# Designing a minibinder for an Archaeoglobi CBS domain-containing protein

The target is a CBS domain-containing protein from Archaeoglobi.

Target sequence: MRVEEIMNKRVEFVGPDITVLEVIEKIVNKRIRVVVVRFKEGEYGVITIRDIVFKCLAKGADPEAMKAHEIASKPIIAVEKGTSLKDLISIMERSKISNVFVKEGDKIIGYVSLTEVIAGYLIGRLL

Starting binder: DKIKKIIKKKKKKKKRGRLYLYLILMELREDDQLGYLKNIIDEAKKNSPDDEEVDPLSRIIDYIMKEEKKDRKELKEILKKVKEEIEKNK

The two are predicted to dock like this:
């Protein structure tokens, strides 16, 4: 079973200069948990809900005055679309992460959380 | 004119409070789902103890749960402040 077969294809991209408030609105309105910040071709960062809460809200900063690039984490962690589920689990354990992106060349094409991994594991047991 | 500005500021603050509440609740609910995923993997370990993937999955979940427990208190404190602000503006 390959990562591209279980991934979430809904990846939201934003520019580095939009406000943190605009990122919050995208997360809430689109019911997503993460956005990808595109700095330039092939250069990406990520903003999670935790990044917003701890890098902006908890510090009392104004999300209208703060830009996406100020709270983005770089580099993003991504695997190739053909990566096996077994290899993905190994990567996640070794890197101590619960979420990874899926790439095809330099393009981000999807996202995998621990929920997708465990669902894929359970389906793989049945086969 | 002054009243108009006060009403506009109050509406903007109320909208922000709702957004912050949603974000924090989403993050707190993900922590609760980690417990559910842990139960699934614990059951798989009972039923398939020789499965190579069960122990790595269990270790990933345990590590993430440990890391998030540290932040959970601060998340709840921020949530309390946001809820108080929302009540103040009703």

All structures and binding outcomes here are computational predictions, and none has been measured.

## Trial 1: Val54→Ala

The binder bearing Val54→Ala is predicted to stick about as well as the starting design, our baseline. Valine and alanine both only graze the target's Tyr121, so trimming this second-helix side chain probably gives up little. Valine stays.

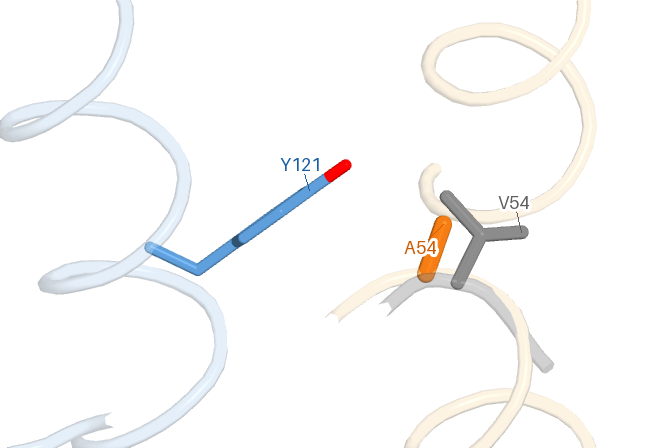
Val54→Ala beside target Tyr121, with the old side chain gray, the new one orange and target residues blue. Only one of the repeated predictions is pictured each time, with dashes for its possible hydrogen bonds; only those that persist from model to model count as bonds in the text.

## Trial 2: Arg59→Lys

The Arg59→Lys variant will presumably bind on par with the baseline. Arginine forms a salt bridge from the second helix to the target's Glu93, while lysine simply rests against it. Keeping a positive charge nearby may be enough. Arginine stays.

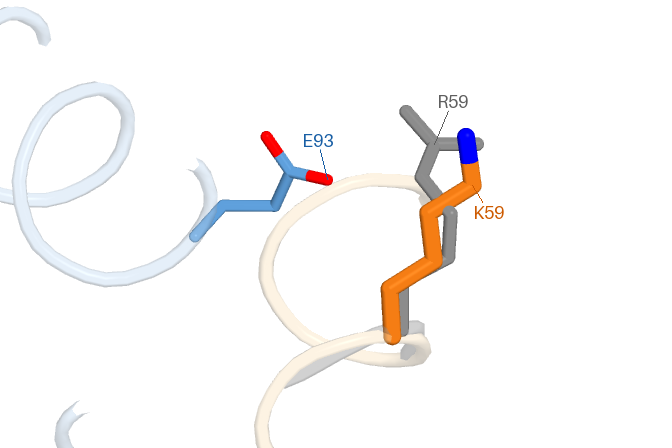
Arg59→Lys beside target Glu93.

## Trial 3: Leu75→His

With Leu75→His, the binder is a weaker predicted hit than the baseline. Leucine, late in the second helix, lies against the target's Val53 and Phe54. The variant has no reliable bound pose, but a polar ring plausibly suits this greasy patch poorly. Leucine stays.

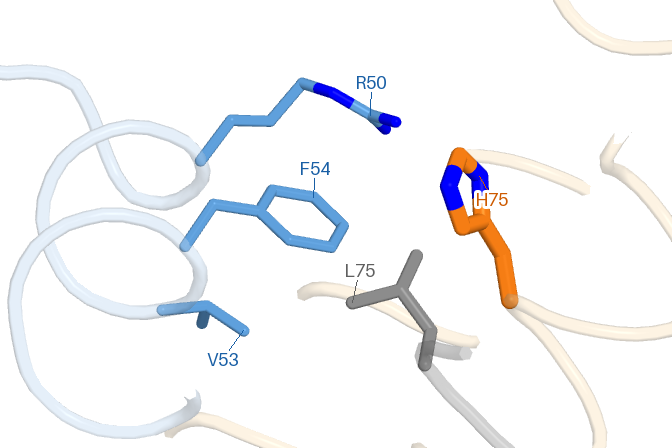
Leu75→His laid onto the earlier design's pose, near target Arg50, Val53 and Phe54.

## Trial 4: Leu57→Trp

For Leu57→Trp, the predicted binding outlook is strongly negative. Leucine nestles against the target's Ile89 and Tyr121, whereas the tryptophan variant cannot be placed with confidence. Both residues are hydrophobic, so the likely problem is bulk. The baseline is unchanged.

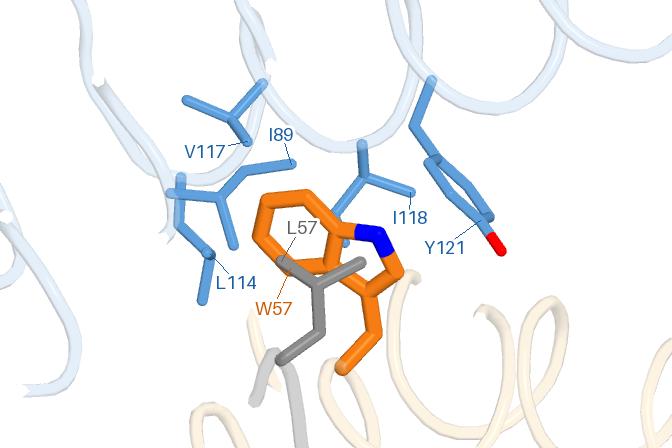
Leu57→Trp among target Ile89, Leu114, Val117, Ile118 and Tyr121.

## Trial 5: Ile61→Val

After Ile61→Val, the binder is expected to bind much as before. Either side chain only brushes the target's Leu114 and Ile118, which may be why one carbon fewer hardly matters. Isoleucine stays.

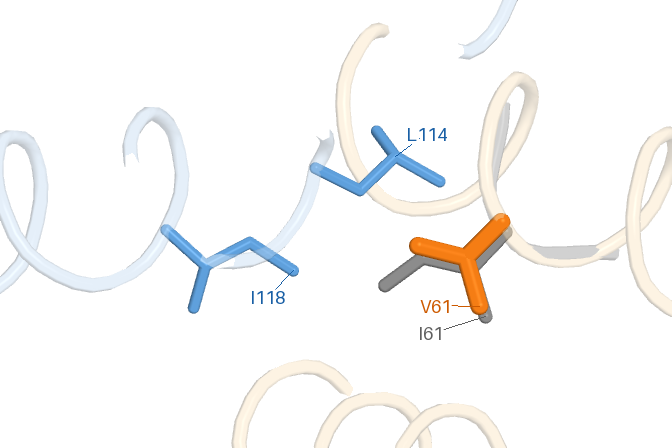
Ile61→Val near target Leu114 and Ile118.

## Trial 6: Leu19→Ile

The binder bearing Leu19→Ile should stick as well as the baseline, by prediction. Leucine reaches from the first helix to the target's Ile24 and Val28, while isoleucine just skims Ile24. Close packing here seems dispensable, and the replacement is not kept.

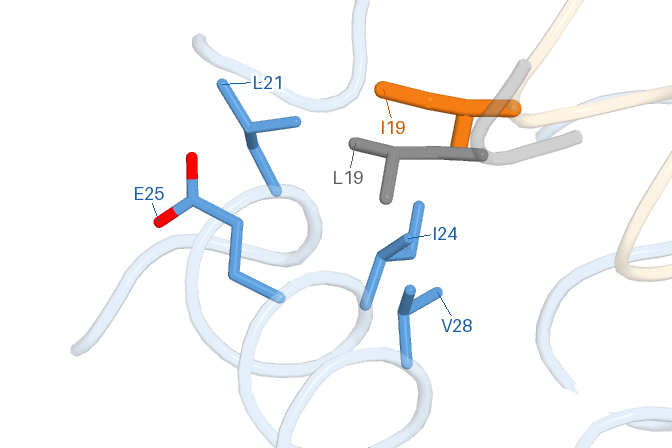
Leu19→Ile near target Leu21, Ile24, Glu25 and Val28.

## Trial 7: Tyr63→Phe

The Tyr63→Phe variant is predicted to match the baseline's binding. Both rings lean on the target's Lys96, suggesting that the tyrosine hydroxyl adds little. Tyrosine stays.

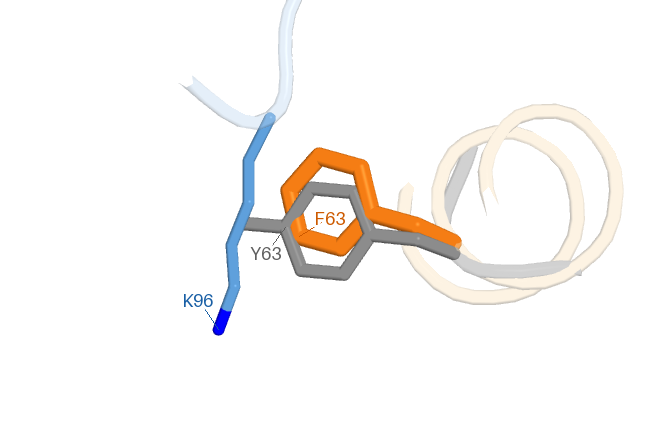
Tyr63→Phe beside target Lys96.

## Trial 8: Leu23→Val

Leu23→Val makes a predicted hit comparable to the baseline. Leucine sits among the target's Ile24, Ile27, Val28 and Ile49, and the shorter valine holds on to Ile24 alone. The binder's Met26 picks up target Ile27, perhaps compensating, and the site stays nonpolar. Leucine is retained.

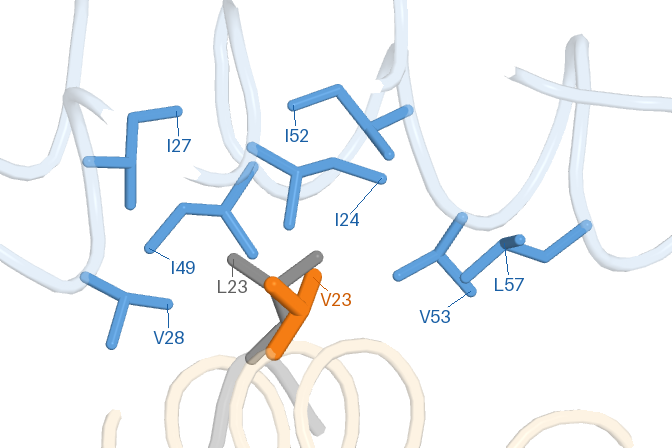
Leu23→Val among target Ile24, Ile27, Val28, Ile49, Ile52, Val53 and Leu57.

## Trial 9: Ala44→Ile

For Ala44→Ile, the predicted binding outlook is positive. Alanine, late in the first helix, scarcely reaches the target's Tyr121 and Arg125. Isoleucine packs against both, and the binder's Asp51 gains a salt bridge to Arg125. That bridge also appears in the neutral Val54→Ala and Ile61→Val variants, so the added packing is the likelier cause. This design becomes the baseline.

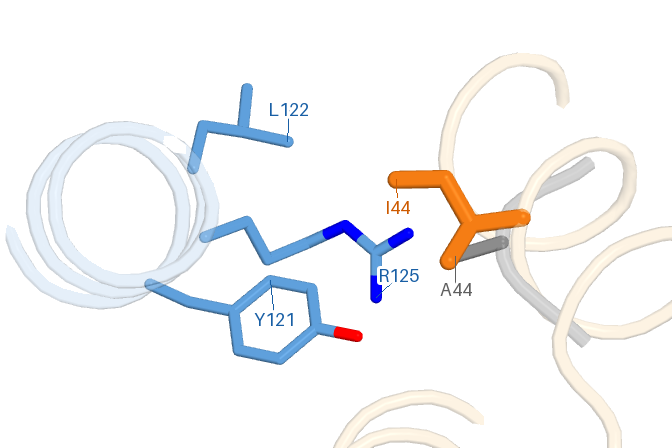
Ala44→Ile near target Tyr121, Leu122 and Arg125.

## Trial 10: Asp51→Ile

After Asp51→Ile, the binder is expected to bind more loosely. From the loop between the helices, aspartate hydrogen-bonds to the target's Tyr121 and pairs with Arg125. Isoleucine touches both but can make neither bond.

The binder's Ile44 and Leu57 also lose Tyr121, and its Ser48 loses a hydrogen bond to Arg125. A new hydrogen bond from binder Glu53 to Tyr121 apparently cannot make up for this. Aspartate stays.

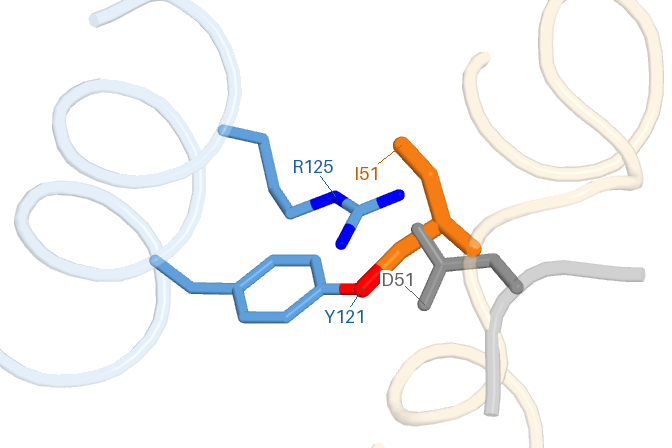
Asp51→Ile beside target Tyr121 and Arg125.

## Trial 11: Ile60→Met

The binder bearing Ile60→Met is predicted to stick as well as the baseline. Both side chains reach from the second helix to the target's Met92, Glu93 and Leu114, so this spot seems to accept different hydrophobic shapes. Isoleucine stays.

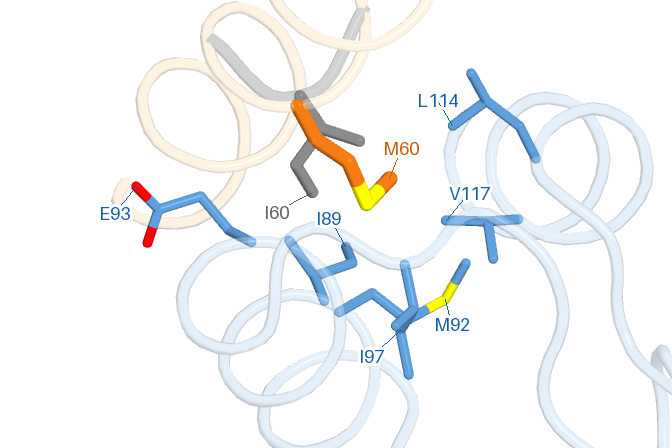
Ile60→Met among target Ile89, Met92, Glu93, Ile97, Leu114 and Val117.

## Trial 12: Glu30→Ser

The Glu30→Ser variant is expected to show weaker binding than the baseline. Glutamate lies along the target's Arg33 and forms a salt bridge with it, while the short, uncharged serine hardly reaches it. The binder's neighboring Asp31 also loses its bridge to target Arg50. The lost charge pairing probably explains the drop, and glutamate stays.

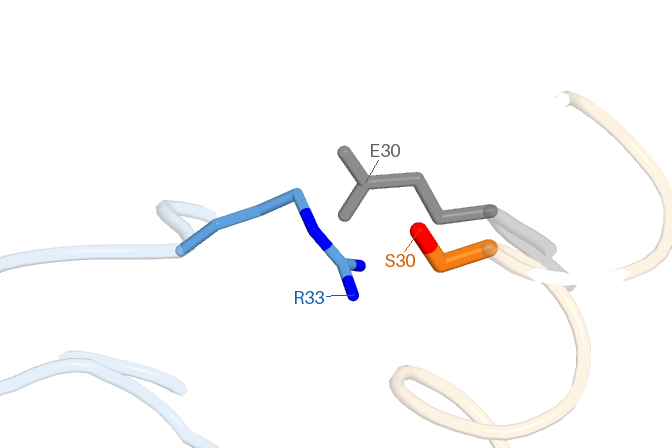
Glu30→Ser beside target Arg33.

## Trial 13: Leu23→Lys

With Leu23→Lys, the binder is a far weaker predicted hit. In the current baseline, leucine contacts the target's Ile24, Ile27, Ile49 and Ile52. The lysine variant yields no trustworthy pose. Since valine is tolerated here, the likely trouble is burying a charge among hydrocarbon side chains. Leucine stays.

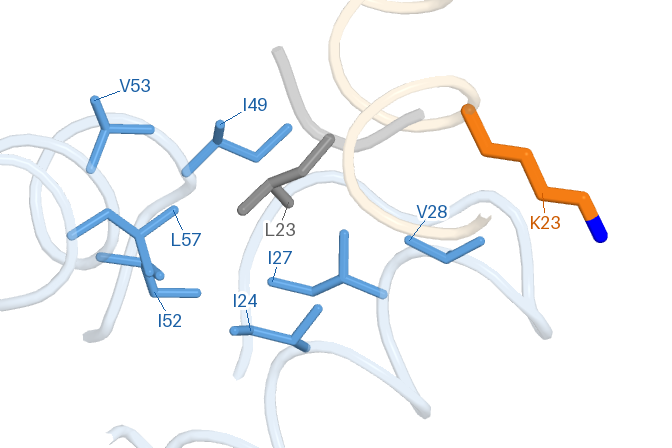
Leu23→Lys laid onto the earlier design's pose, among target Ile24, Ile27, Val28, Ile49, Ile52, Val53 and Leu57.

## Trial 14: Asp71→Trp

For Asp71→Trp, the predicted binding outlook is negative. Aspartate, on the second helix, pairs with the target's Arg50 and touches Phe54. Tryptophan packs against both but has no charge to offer, and the binder's Glu27, Asp31 and Glu68 lose contacts with Arg50. Extra packing from binder Ile78 seems a poor trade for disturbing this acidic cluster. Aspartate stays.

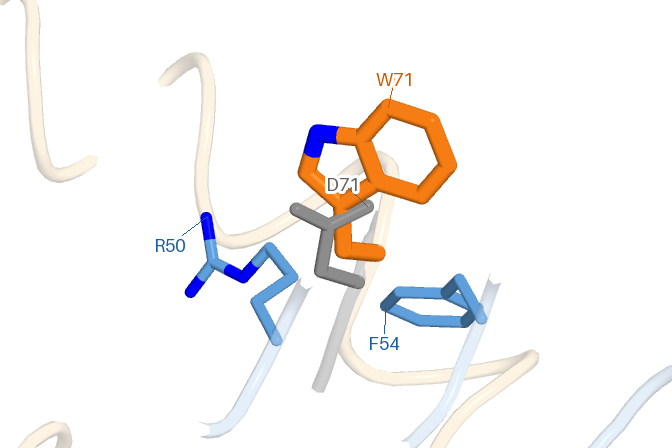
Asp71→Trp beside target Arg50 and Phe54.

## Trial 15: Arg16→Ile

After Arg16→Ile, the binder is predicted to bind much more tightly. Arginine, on the first helix, forms salt bridges with the target's Asp62 and Glu64. Isoleucine gives these up and settles against target Leu21 and Pro63, while the binder's Lys12 now packs against Glu64.

Exposed salt bridges compete with water and often contribute little, so covering nonpolar surface may be worth more here. Contacts also shift farther away, which leaves the exact cause uncertain. This design, still carrying Ile44, becomes the baseline.

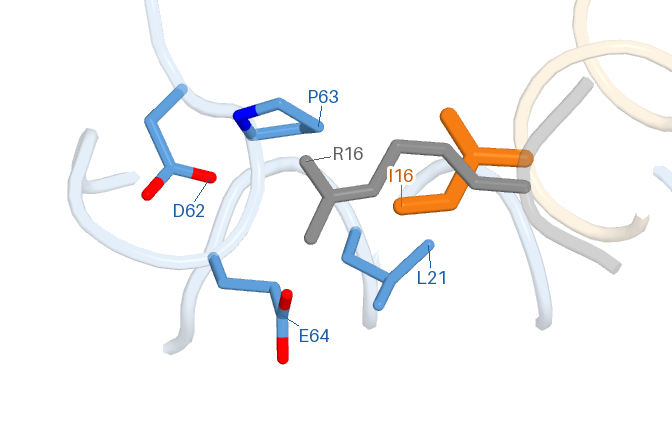
Arg16→Ile near target Leu21, Asp62, Pro63 and Glu64.

## Trial 16: Met26→Glu

The binder bearing Met26→Glu is expected to stick about as well as the baseline. Methionine rests on the target's Arg33 and Ile49, whereas glutamate trades that packing for a salt bridge to Arg33. The gain and loss may roughly cancel. Methionine stays.

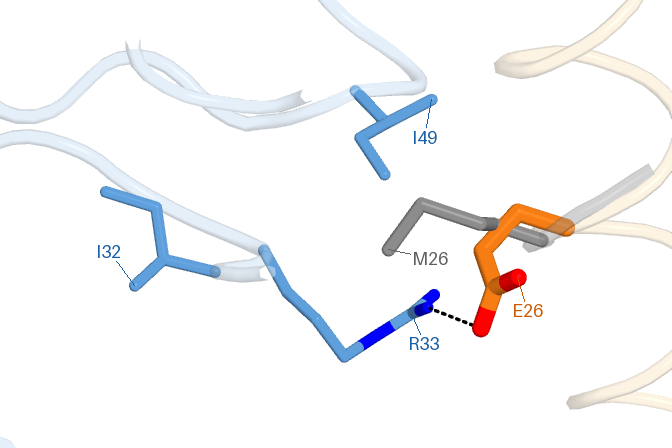
Met26→Glu near target Ile32, Arg33 and Ile49.

## Trial 17: Ile60→Leu

The Ile60→Leu variant will presumably bind on par with the baseline. Leucine keeps the target's Met92, Glu93 and Leu114, but misses Lys96, which isoleucine now touches. As with methionine, a medium-sized hydrophobic side chain appears sufficient. Isoleucine stays.

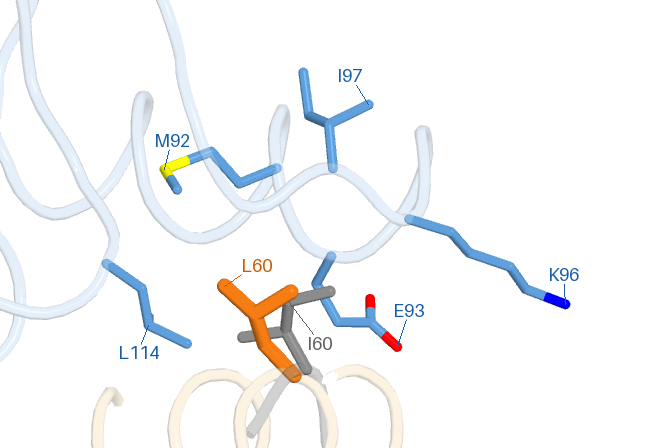
Ile60→Leu among target Met92, Glu93, Lys96, Ile97 and Leu114.

## Trial 18: Leu19→Met

Leu19→Met gives a predicted hit comparable to the baseline. Methionine keeps leucine's contacts with the target's Ile24 and Val28 and adds Glu25, but the binder's Lys15 loses its salt bridge to Glu25. Together with the isoleucine result, this suggests a position that is forgiving about shape. Leucine stays.

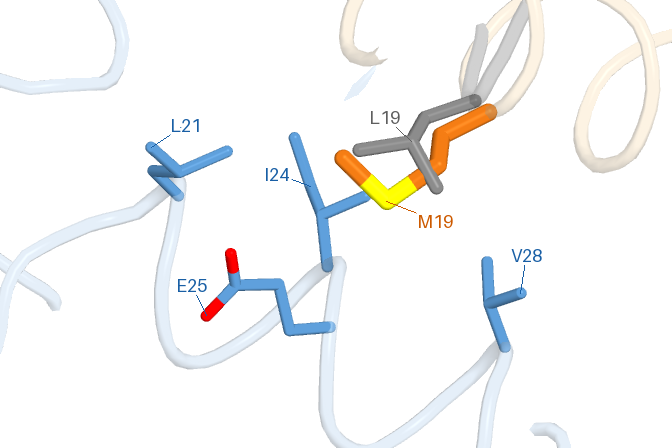
Leu19→Met near target Leu21, Ile24, Glu25 and Val28.

## The final design

The best design carries Arg16→Ile + Ala44→Ile. It is predicted to bind far better than the starting binder, with a confidently modelled interface.

Final binder: DKIKKIIKKKKKKKKIGRLYLYLILMELREDDQLGYLKNIIDEIKKNSPDDEEVDPLSRIIDYIMKEEKKDRKELKEILKKVKEEIEKNK

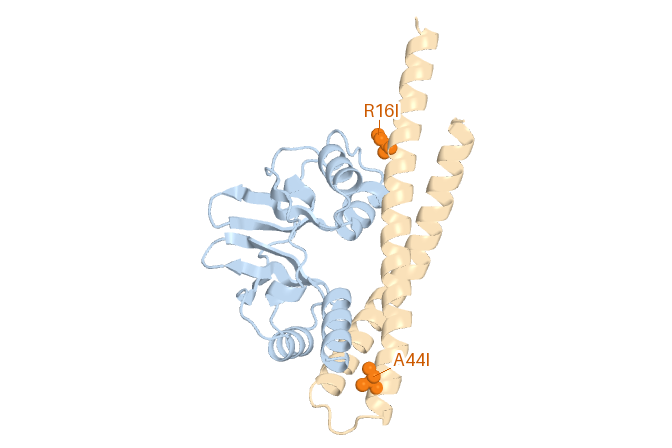
The final complex, with the target pale blue, the binder pale orange and the side chains that differ from the start shown as orange spheres.

## What this target wants

The predictions favor medium-sized hydrophobic side chains on the target's nonpolar patches. Isoleucine suits binder position 16, against target Leu21 and Pro63, and position 44, against Tyr121 and Arg125. Leucine suits binder position 23 near target Ile24 and Ile49, position 57 against Ile89 and Tyr121, and position 75 against Phe54.

They also favor acidic residues facing the target's arginines: binder Glu30 by Arg33, Asp71 by Arg50, and Asp51 by Arg125 and Tyr121. Binder positions 19, 54, 59, 60, 61 and 63 tolerate the conservative replacements tried, and position 26 accepts methionine or glutamate.

The changes to avoid, by these predictions, are a charge at binder position 23, a bulky ring at 57, a polar ring at 75, and the loss of the acid at 30, 51 or 71.